Designing an antibody Fv against a HicA family toxin

This site on a bacterial HicA family toxin, from a type II toxin-antitoxin system, mixes acidic, basic and neutral polar groups across loops and helices. A binder has to replace the water around them with suitable partners while finding nonpolar surface to bury.

Target: MNGREFVRRARRYARKTGEEFRFNQRRGKGSHGILYVGNRQTTVPYKEIGTGLLASMLKDLDIDRKEF

Starting Fv: VH: EVQLQQSGAELVKPGASVKLSCKASGYTFTSNFLHWVKQRPGQGLEWIGLILPAFDRAYYNEKFKTRATLTVDKSSSTAYMQLSSLTSEDSAVYYCARDWYPLNPDNQGVWGTGTTVTVSS VL: QIVLTQSPALMAASPGEKVTITCSVSSSVNTSFFHWYQQKSETSPKPWIYGTSNLVSGVPIRFSGSGSGTSYSLTISSLEAEDAATYYCQQLNSRRATFGGGTKLEIK

Computed backbone of the complex, before any changes:
């Protein structure tokens, strides 16, 4: 999945758990964002996210892959 | 009005188990964490754990991890805490409490009135 | 595991005095997820201050909260008899909470 889809799914997840959601998008070349669910965060690239990186990002947010 | 209605007092023998209930009303049950907290007579507050009702997934204080089980029944908006292998140290008031929700500043933490558990031989 | 240490455990003060209760945290926590509760005898704890410094509706303005990182405090600018209670700090981090040991405040 790409970064935009990851942000969409993370926002939906936070809505289901009742946690605060924030996404701070950076501007410019090689841009990425910092995404927050509650007091946990991960870095989101705007390119294709491979299975290994996805697992690491979900672990940062304490999200079970089956819930995402 | 948000309310957490807790089950009645329990008198149990050592070695037994108890299952306490906490019925939520006045809000969307799946939208907040629900905490369980222990308080022995004359003592402070001790966090047992919390549950995410949306996913029926619980997080525990290591002290209670092997004896406590947190569950929910979404259809009845009710949370449960089961505590096994009871000793006299488990004689306490047990509270359920809704977590603070920062997206709604009027949504303060809400506490139940507590359930007294007495473990005696 | 995050440990909250309240100081003092027990104090007495006269009406009109300024009272400060402290809560030390073993590692830095997010101020939005740090709270205070008031508990009087025979009752459940009452939410009192949320997000470090925000008073719960109905809490008298003589109460204030402050702090950041590992050091937090609750202050009563001019103690009143009704303020006699036990006060607890609480933090939430990574879906796990802890409470301070409590500060019992008595009237001289």
């Amino acid at each position: 999945m790409n970064g935009r889809e990851f942000v969409r799914r993370a926002r939906r997840y936070a809505r289901k758990t009742g946690e605060e959601f924030r996404f701070n998008q950076r501007r410019g070349k090689g841009s990425h964002g910092i995404l927050y669910v509650g007091n946990r965060q991960t870095t989101v690239p705007y390119k294709e996210i491979g299975t290994g990186l996805l697992a690491s990002m979900l672990k940062d947010l304490d999200i079970d892959r089956k819930e995402f | 009005e948000v309310q957490l209605q807790q089950s009645g007092a329990e008198l149990v023998k050592p070695g037994a188990s108890v299952k306490l209930s906490c019925k939520a009303s006045g809000y969307t049950f799946t939208s907040n964490f629900l905490h369980w907290v222990k308080q022995r007579p004359g003592q402070g507050l001790e966090w047992i754990g919390l549950i995410l009702p949306a996913f029926d997934r619980a997080y525990y204080n290591e002290k209670f991890k092997t004896r406590a089980t947190l569950t929910v029944d979404k259809s009845s908006s009710t949370a449960y805490m089961q505590l096994s292998s009871l000793t006299s140290e488990d004689s306490a008031v047990y509270y359920c409490a809704r977590d603070w929700y920062p997206l709604n500043p009027d949504n303060q933490g809400v506490w139940g009135t507590g359930t007294t558990v007495t473990v005696s031989s | 595991q995050i440990v909250l240490t309240q100081s003092p455990a027990l104090m007495a003060a006269s009406p009109g005095e300024k009272v400060t209760i402290t809560c030390s945290v073993s590692s830095s926590v997010n101020t939005s997820f740090f709270h205070w509760y008031q508990q009087k005898s025979e009752t459940s704890p009452k939410p009192w201050i949320y997000g470090t410094s925000n008073l719960v509706s109905g809490v008298p303005i003589r109460f204030s909260g402050s702090g950041s990182g590992t050091s937090y405090s609750l202050t009563i600018s001019s103690l009143e008899a009704e303020d006699a209670a036990t006060y607890y700090c609480q933090q939430l981090n990574s879906r796990r909470a802890t409470f301070g040991g409590g500060t019992k405040l008595e009237i001289k």

Every structure and every gain or loss in binding here is computed, with no measurement to confirm it. Numbering is sequential along each chain; binder residues are marked VH or VL, and unmarked residues are the toxin's.

1. The first candidate combines VH R57Y, VH Y59E and VH P102V. The arginine forms salt bridges with D62 and E67, the tyrosine hydrogen-bonds to D62, and the proline grazes E20. Predicted binding is much weaker than for the starting Fv, our initial reference. No reliable pose emerges, but removing a cation and adding an anion beside two carboxylates is probably costly.

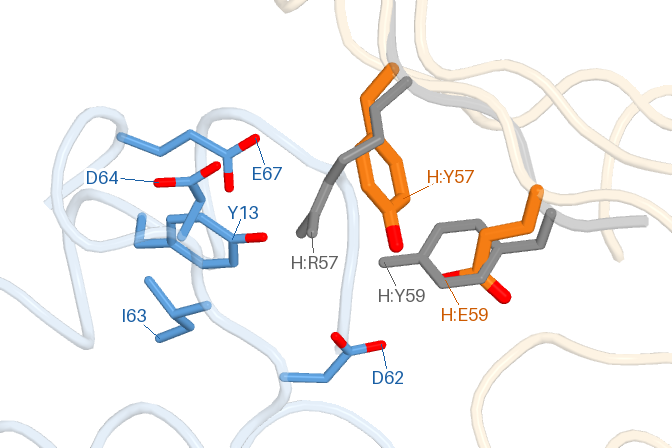
VH R57Y and VH Y59E overlaid on the reference pose near D62 and E67, with old side chains gray, new ones orange and target residues blue. The close-ups each come from a single predicted structure, whose polar contacts are dashed; the description keeps to bonds found in a majority of the models.

2. VH F33V, VH A54L and VL S94A alter residues that respectively lie against E19, lie against K16, and brush N39 and R40. The predicted effect is negative. VH L54 still meets K16 and the VL backbone gains hydrogen bonds to N39, but VH V33 hardly reaches E19 and VH R57 loses D62, losses that plausibly outweigh the gains.

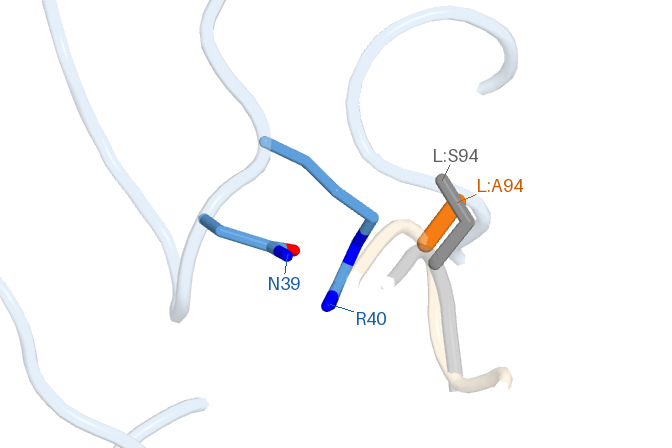
VL S94A beside N39 and R40.

3. VH F33H changes the ring against E19, while VH S31N and VL L92N change marginal contacts with T17 and G18, and with N39. This is a much poorer predicted binder. It cannot be placed confidently, so the cause stays open.

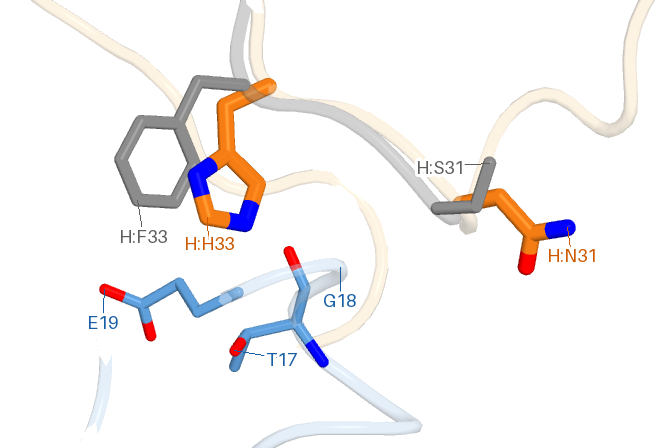
VH F33H and VH S31N on the reference pose near T17, G18 and E19.

4. VH Y101G removes a ring resting on G18, and VH D99Q and VH D106T replace acids with no persistent target contact. Predicted binding is essentially unchanged. None of the new residues engages the toxin steadily, suggesting that these side chains contribute little in this background.

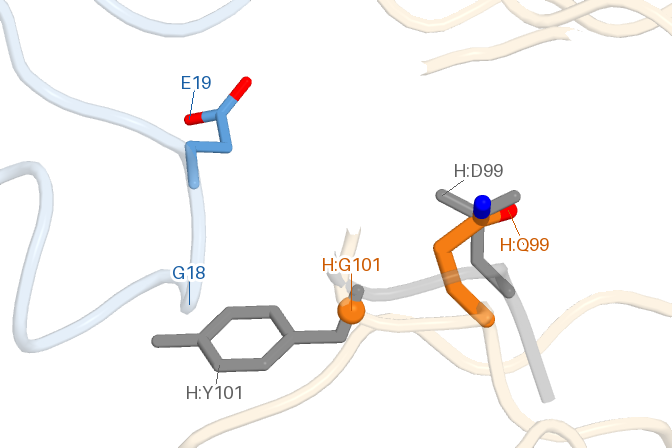
VH Y101G and VH D99Q with G18 and E19.

5. VL N30Q lengthens an amide that just reaches N39, and VL F33Y adds a hydroxyl to the ring covering G38 and N39. The pair is predicted to stabilize the complex, and this candidate becomes the reference. VL Q30 now lies against N39, while VL Y33 keeps its packing and hydrogen-bonds to E20. Either gain could be responsible.

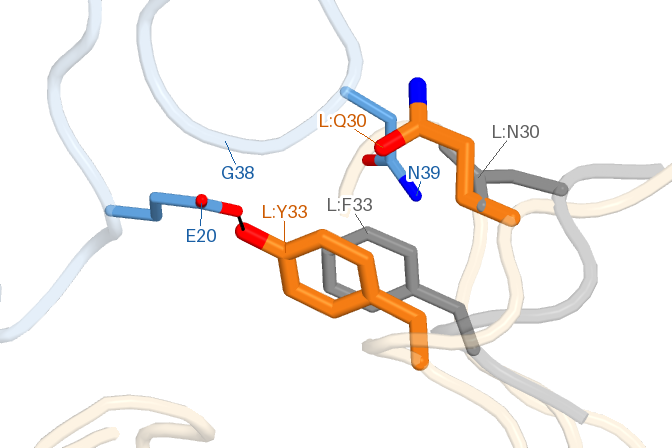
VL F33Y and VL N30Q with E20, G38 and N39.

6. VH F55A truncates a ring nestled among Y13, K16, T17 and E67; VH F33M and VH Y59W replace partners of E19 and D62. Predicted binding is far weaker. There is no dependable pose, though losing so broad an aromatic contact is a likely contributor.

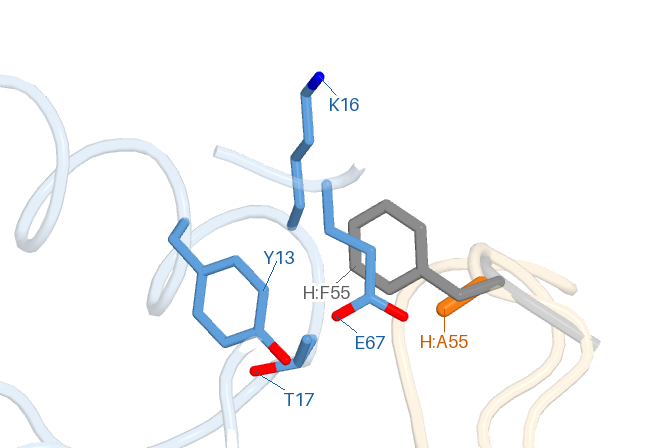
VH F55A on the reference pose among Y13, K16, T17 and E67.

7. VL R95Y replaces an arginine that pairs with E19 and D62 and hydrogen-bonds to Y13. With it come VH F33V, over E19, and VL Y33T, at E20, G38 and N39. The predicted effect is strongly negative. The geometry is unresolved, but tyrosine cannot supply the charge that presumably holds the two acids.

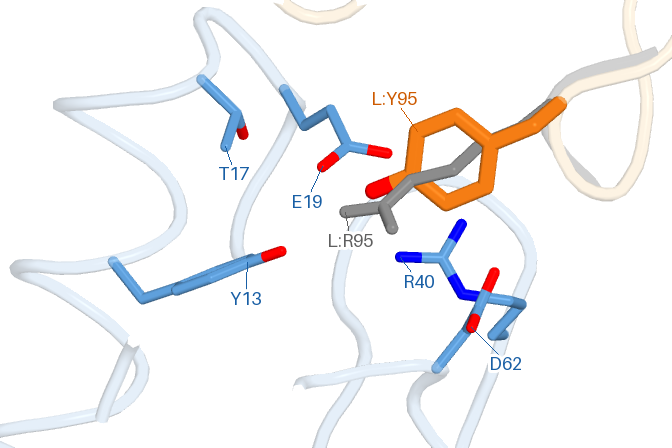
VL R95Y on the reference pose near Y13, E19, R40 and D62.

8. VH F55Y adds a hydroxyl to the ring against Y13, K16, T17 and E67, and VH Y59R replaces the phenol bonded to D62. The candidate is a far poorer predicted binder, with no trustworthy pose. Simply offering D62 another cation appears insufficient, although either mutation could be at fault.

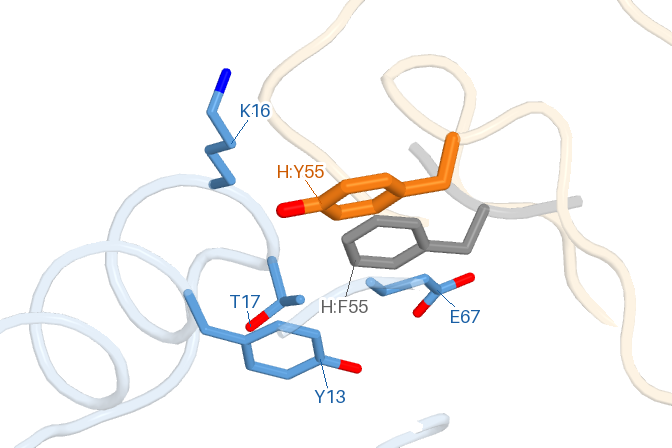
VH F55Y with Y13, K16, T17 and E67.

9. VH R57H changes the partner of D62 and E67, VH F33N the ring on E19, and VH T30D a residue skimming K16. Together they are predicted to destabilize the complex greatly. VH N33 bonds to the T17 backbone and VH H57 to E67, but the histidine misses D62, and VH Y59 loses its hydrogen bond there too. Releasing D62 probably accounts for part of the penalty.

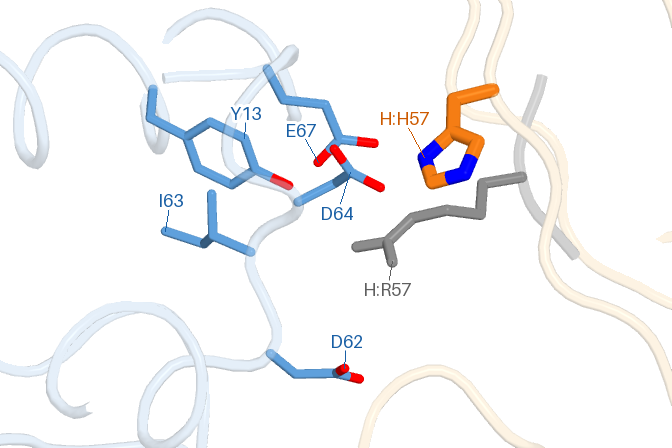
VH R57H near Y13, D62 and E67.

10. VH F33W enlarges the ring on E19, VH F55Y extends the one beside Y13 and K16, and VH L103H alters a faint contact with E20. Predicted binding weakens sharply. Crowding is conceivable, but no reliable structure supports an explanation.

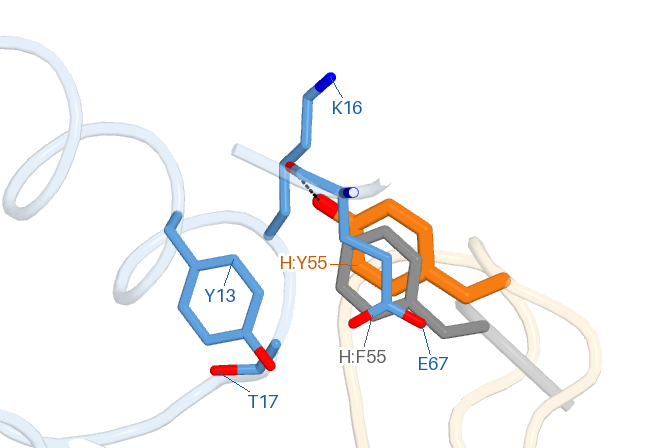
VH F55Y amid Y13, K16, T17 and E67.

11. VH Y101V replaces a tyrosine that, in the current reference, spans G18 to E20 and bonds to the E19 backbone. VL Y33F removes the hydroxyl bonded to E20. Predicted binding is weaker. The valine only grazes G18, and the phenylalanine still covers G38 and N39 but loses E20, so both changes may contribute.

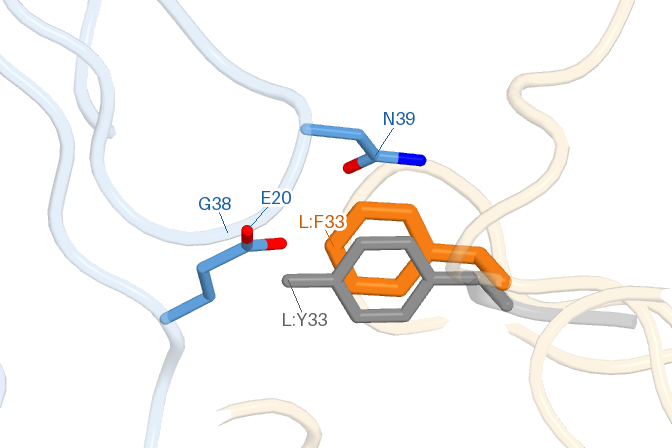
VL Y33F beside E20, G38 and N39.

12. VH F33Y modifies the ring on E19, VH Y101R replaces the tyrosine along G18 to E20, and VH P53T changes a residue without steady contact. This better predicted binder becomes the reference. VH Y33 keeps E19 and forms a main-chain hydrogen bond with the T17 backbone, VH R101 bonds to the G18 backbone, and VH L52 and VH A54 settle against T17 and K16. A closer fit along this stretch seems likely, though no mutation can be credited alone.

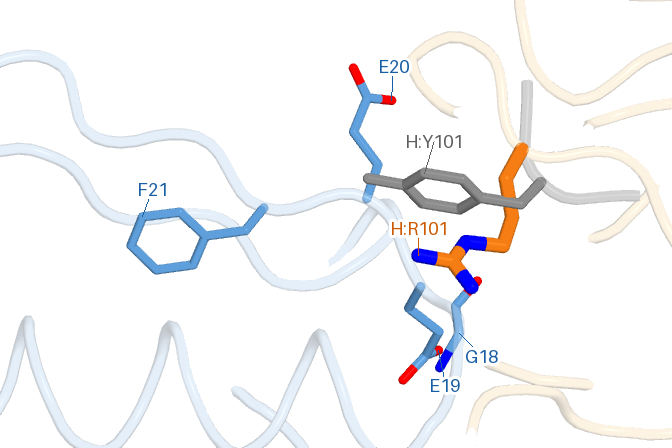
VH Y101R with G18, E19, E20 and F21.

13. VH N32Y enlarges a residue lightly touching K16, T17 and G18. It comes with VH P102L, at the edge of E20, and VH D106N, which has no regular partner. The predicted effect is large and negative. Without a confident pose, altered binder loop shape is only a guess.

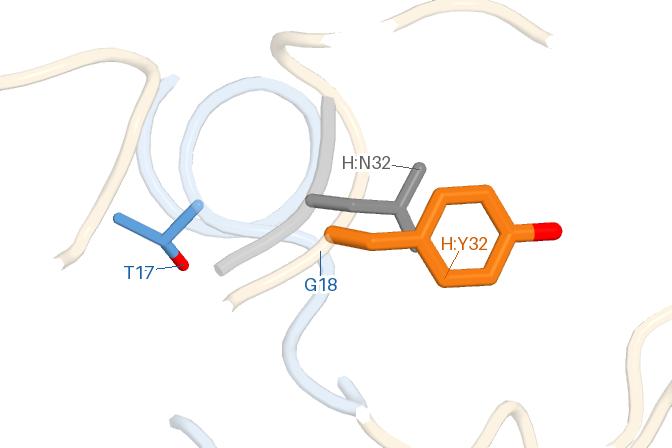
VH N32Y on the reference pose beside T17 and G18.

14. VH N32Y, at the same light contact, is now paired with VH Q108P, at a position that does not engage the toxin. Predicted binding is much weaker. The pose shifts: VH Y32 brushes only T17, and VH Y33 gains a bond to E19, but VH L52 leaves T17. Both candidates with VH Y32 fare poorly, hinting that it is too bulky.

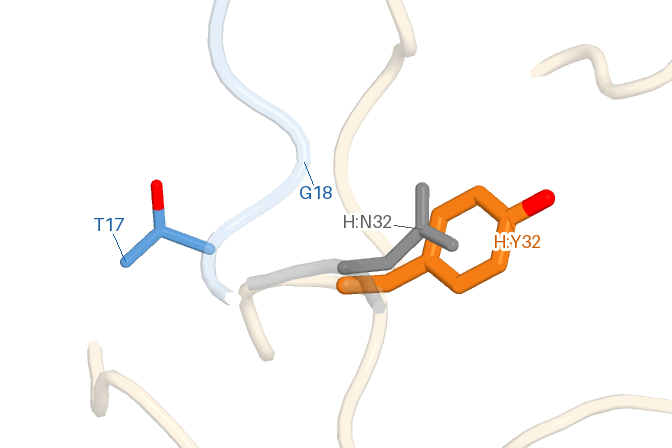
VH N32Y with T17 and G18.

15. VH L52I and VH R101N change the partners of T17 and G18, while VL Y33L removes the phenol that covers N39 and bonds to E20 and the G38 backbone. The result is a much poorer predicted binder with no settled pose. Leucine cannot make those hydrogen bonds, which may be part of the reason.

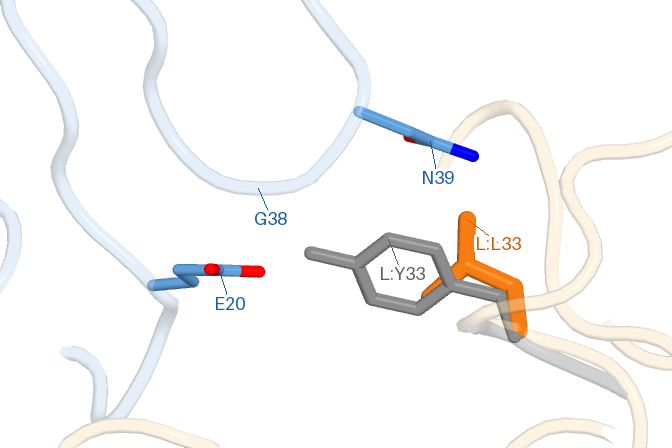
VL Y33L on the reference pose near E20, G38 and N39.

16. VH R57K and VL R95Q replace both arginines at D62, and VL Y33P removes the phenol at E20, G38 and N39. They are predicted to destabilize the complex severely. The Fv sits differently, with VH K57 and VL Q95 at E20, the lysine close to R22, and VL P33 on T17 and G18. The replaced residues probably help set the original orientation.

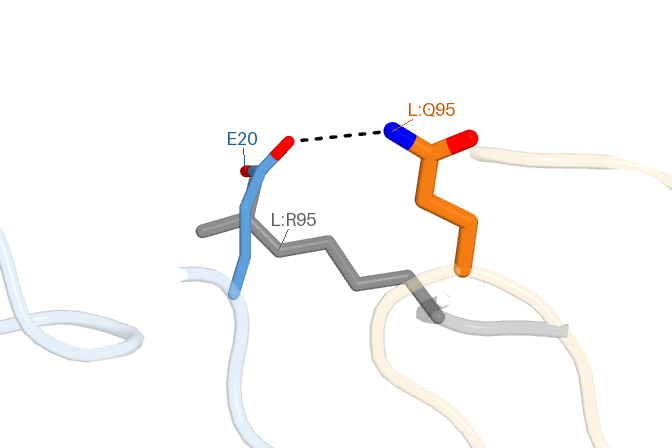
VL R95Q near E20, with the reference binder overlaid on the new pose.

The best design is candidate 12, carrying VH F33Y, VH P53T, VH Y101R, VL N30Q and VL F33Y. Its predicted binding is far stronger than that of the starting Fv, and its interface is modelled with moderate confidence.

Final Fv: VH: EVQLQQSGAELVKPGASVKLSCKASGYTFTSNYLHWVKQRPGQGLEWIGLILTAFDRAYYNEKFKTRATLTVDKSSSTAYMQLSSLTSEDSAVYYCARDWRPLNPDNQGVWGTGTTVTVSS VL: QIVLTQSPALMAASPGEKVTITCSVSSSVQTSYFHWYQQKSETSPKPWIYGTSNLVSGVPIRFSGSGSGTSYSLTISSLEAEDAATYYCQQLNSRRATFGGGTKLEIK

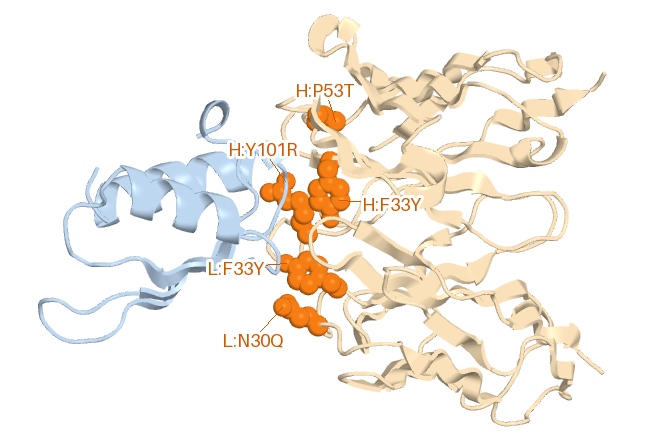
The final complex, with the target pale blue, the binder pale orange and side chains differing from the start as orange spheres.

The predictions favor arginines at VH 57 and VL 95, sharing D62 and reaching E67 and E19 respectively, with VH Y59 also bonding to D62. They favor phenylalanine at VH 55 against Y13, K16, T17 and E67, and tyrosine or phenylalanine at VH 33 over E19. Alongside these, the best model has VH L52 on T17, VH R101 bonded to the G18 backbone, VL Q30 on N39, and VL Y33 combining ring packing with a hydrogen bond to E20. Because mutations always came in groups, each preference is an inference. The predictions argue against stripping D62 of its partners, shrinking the rings at VH 33, VH 55 or VL 33, and adding bulk at VH 32.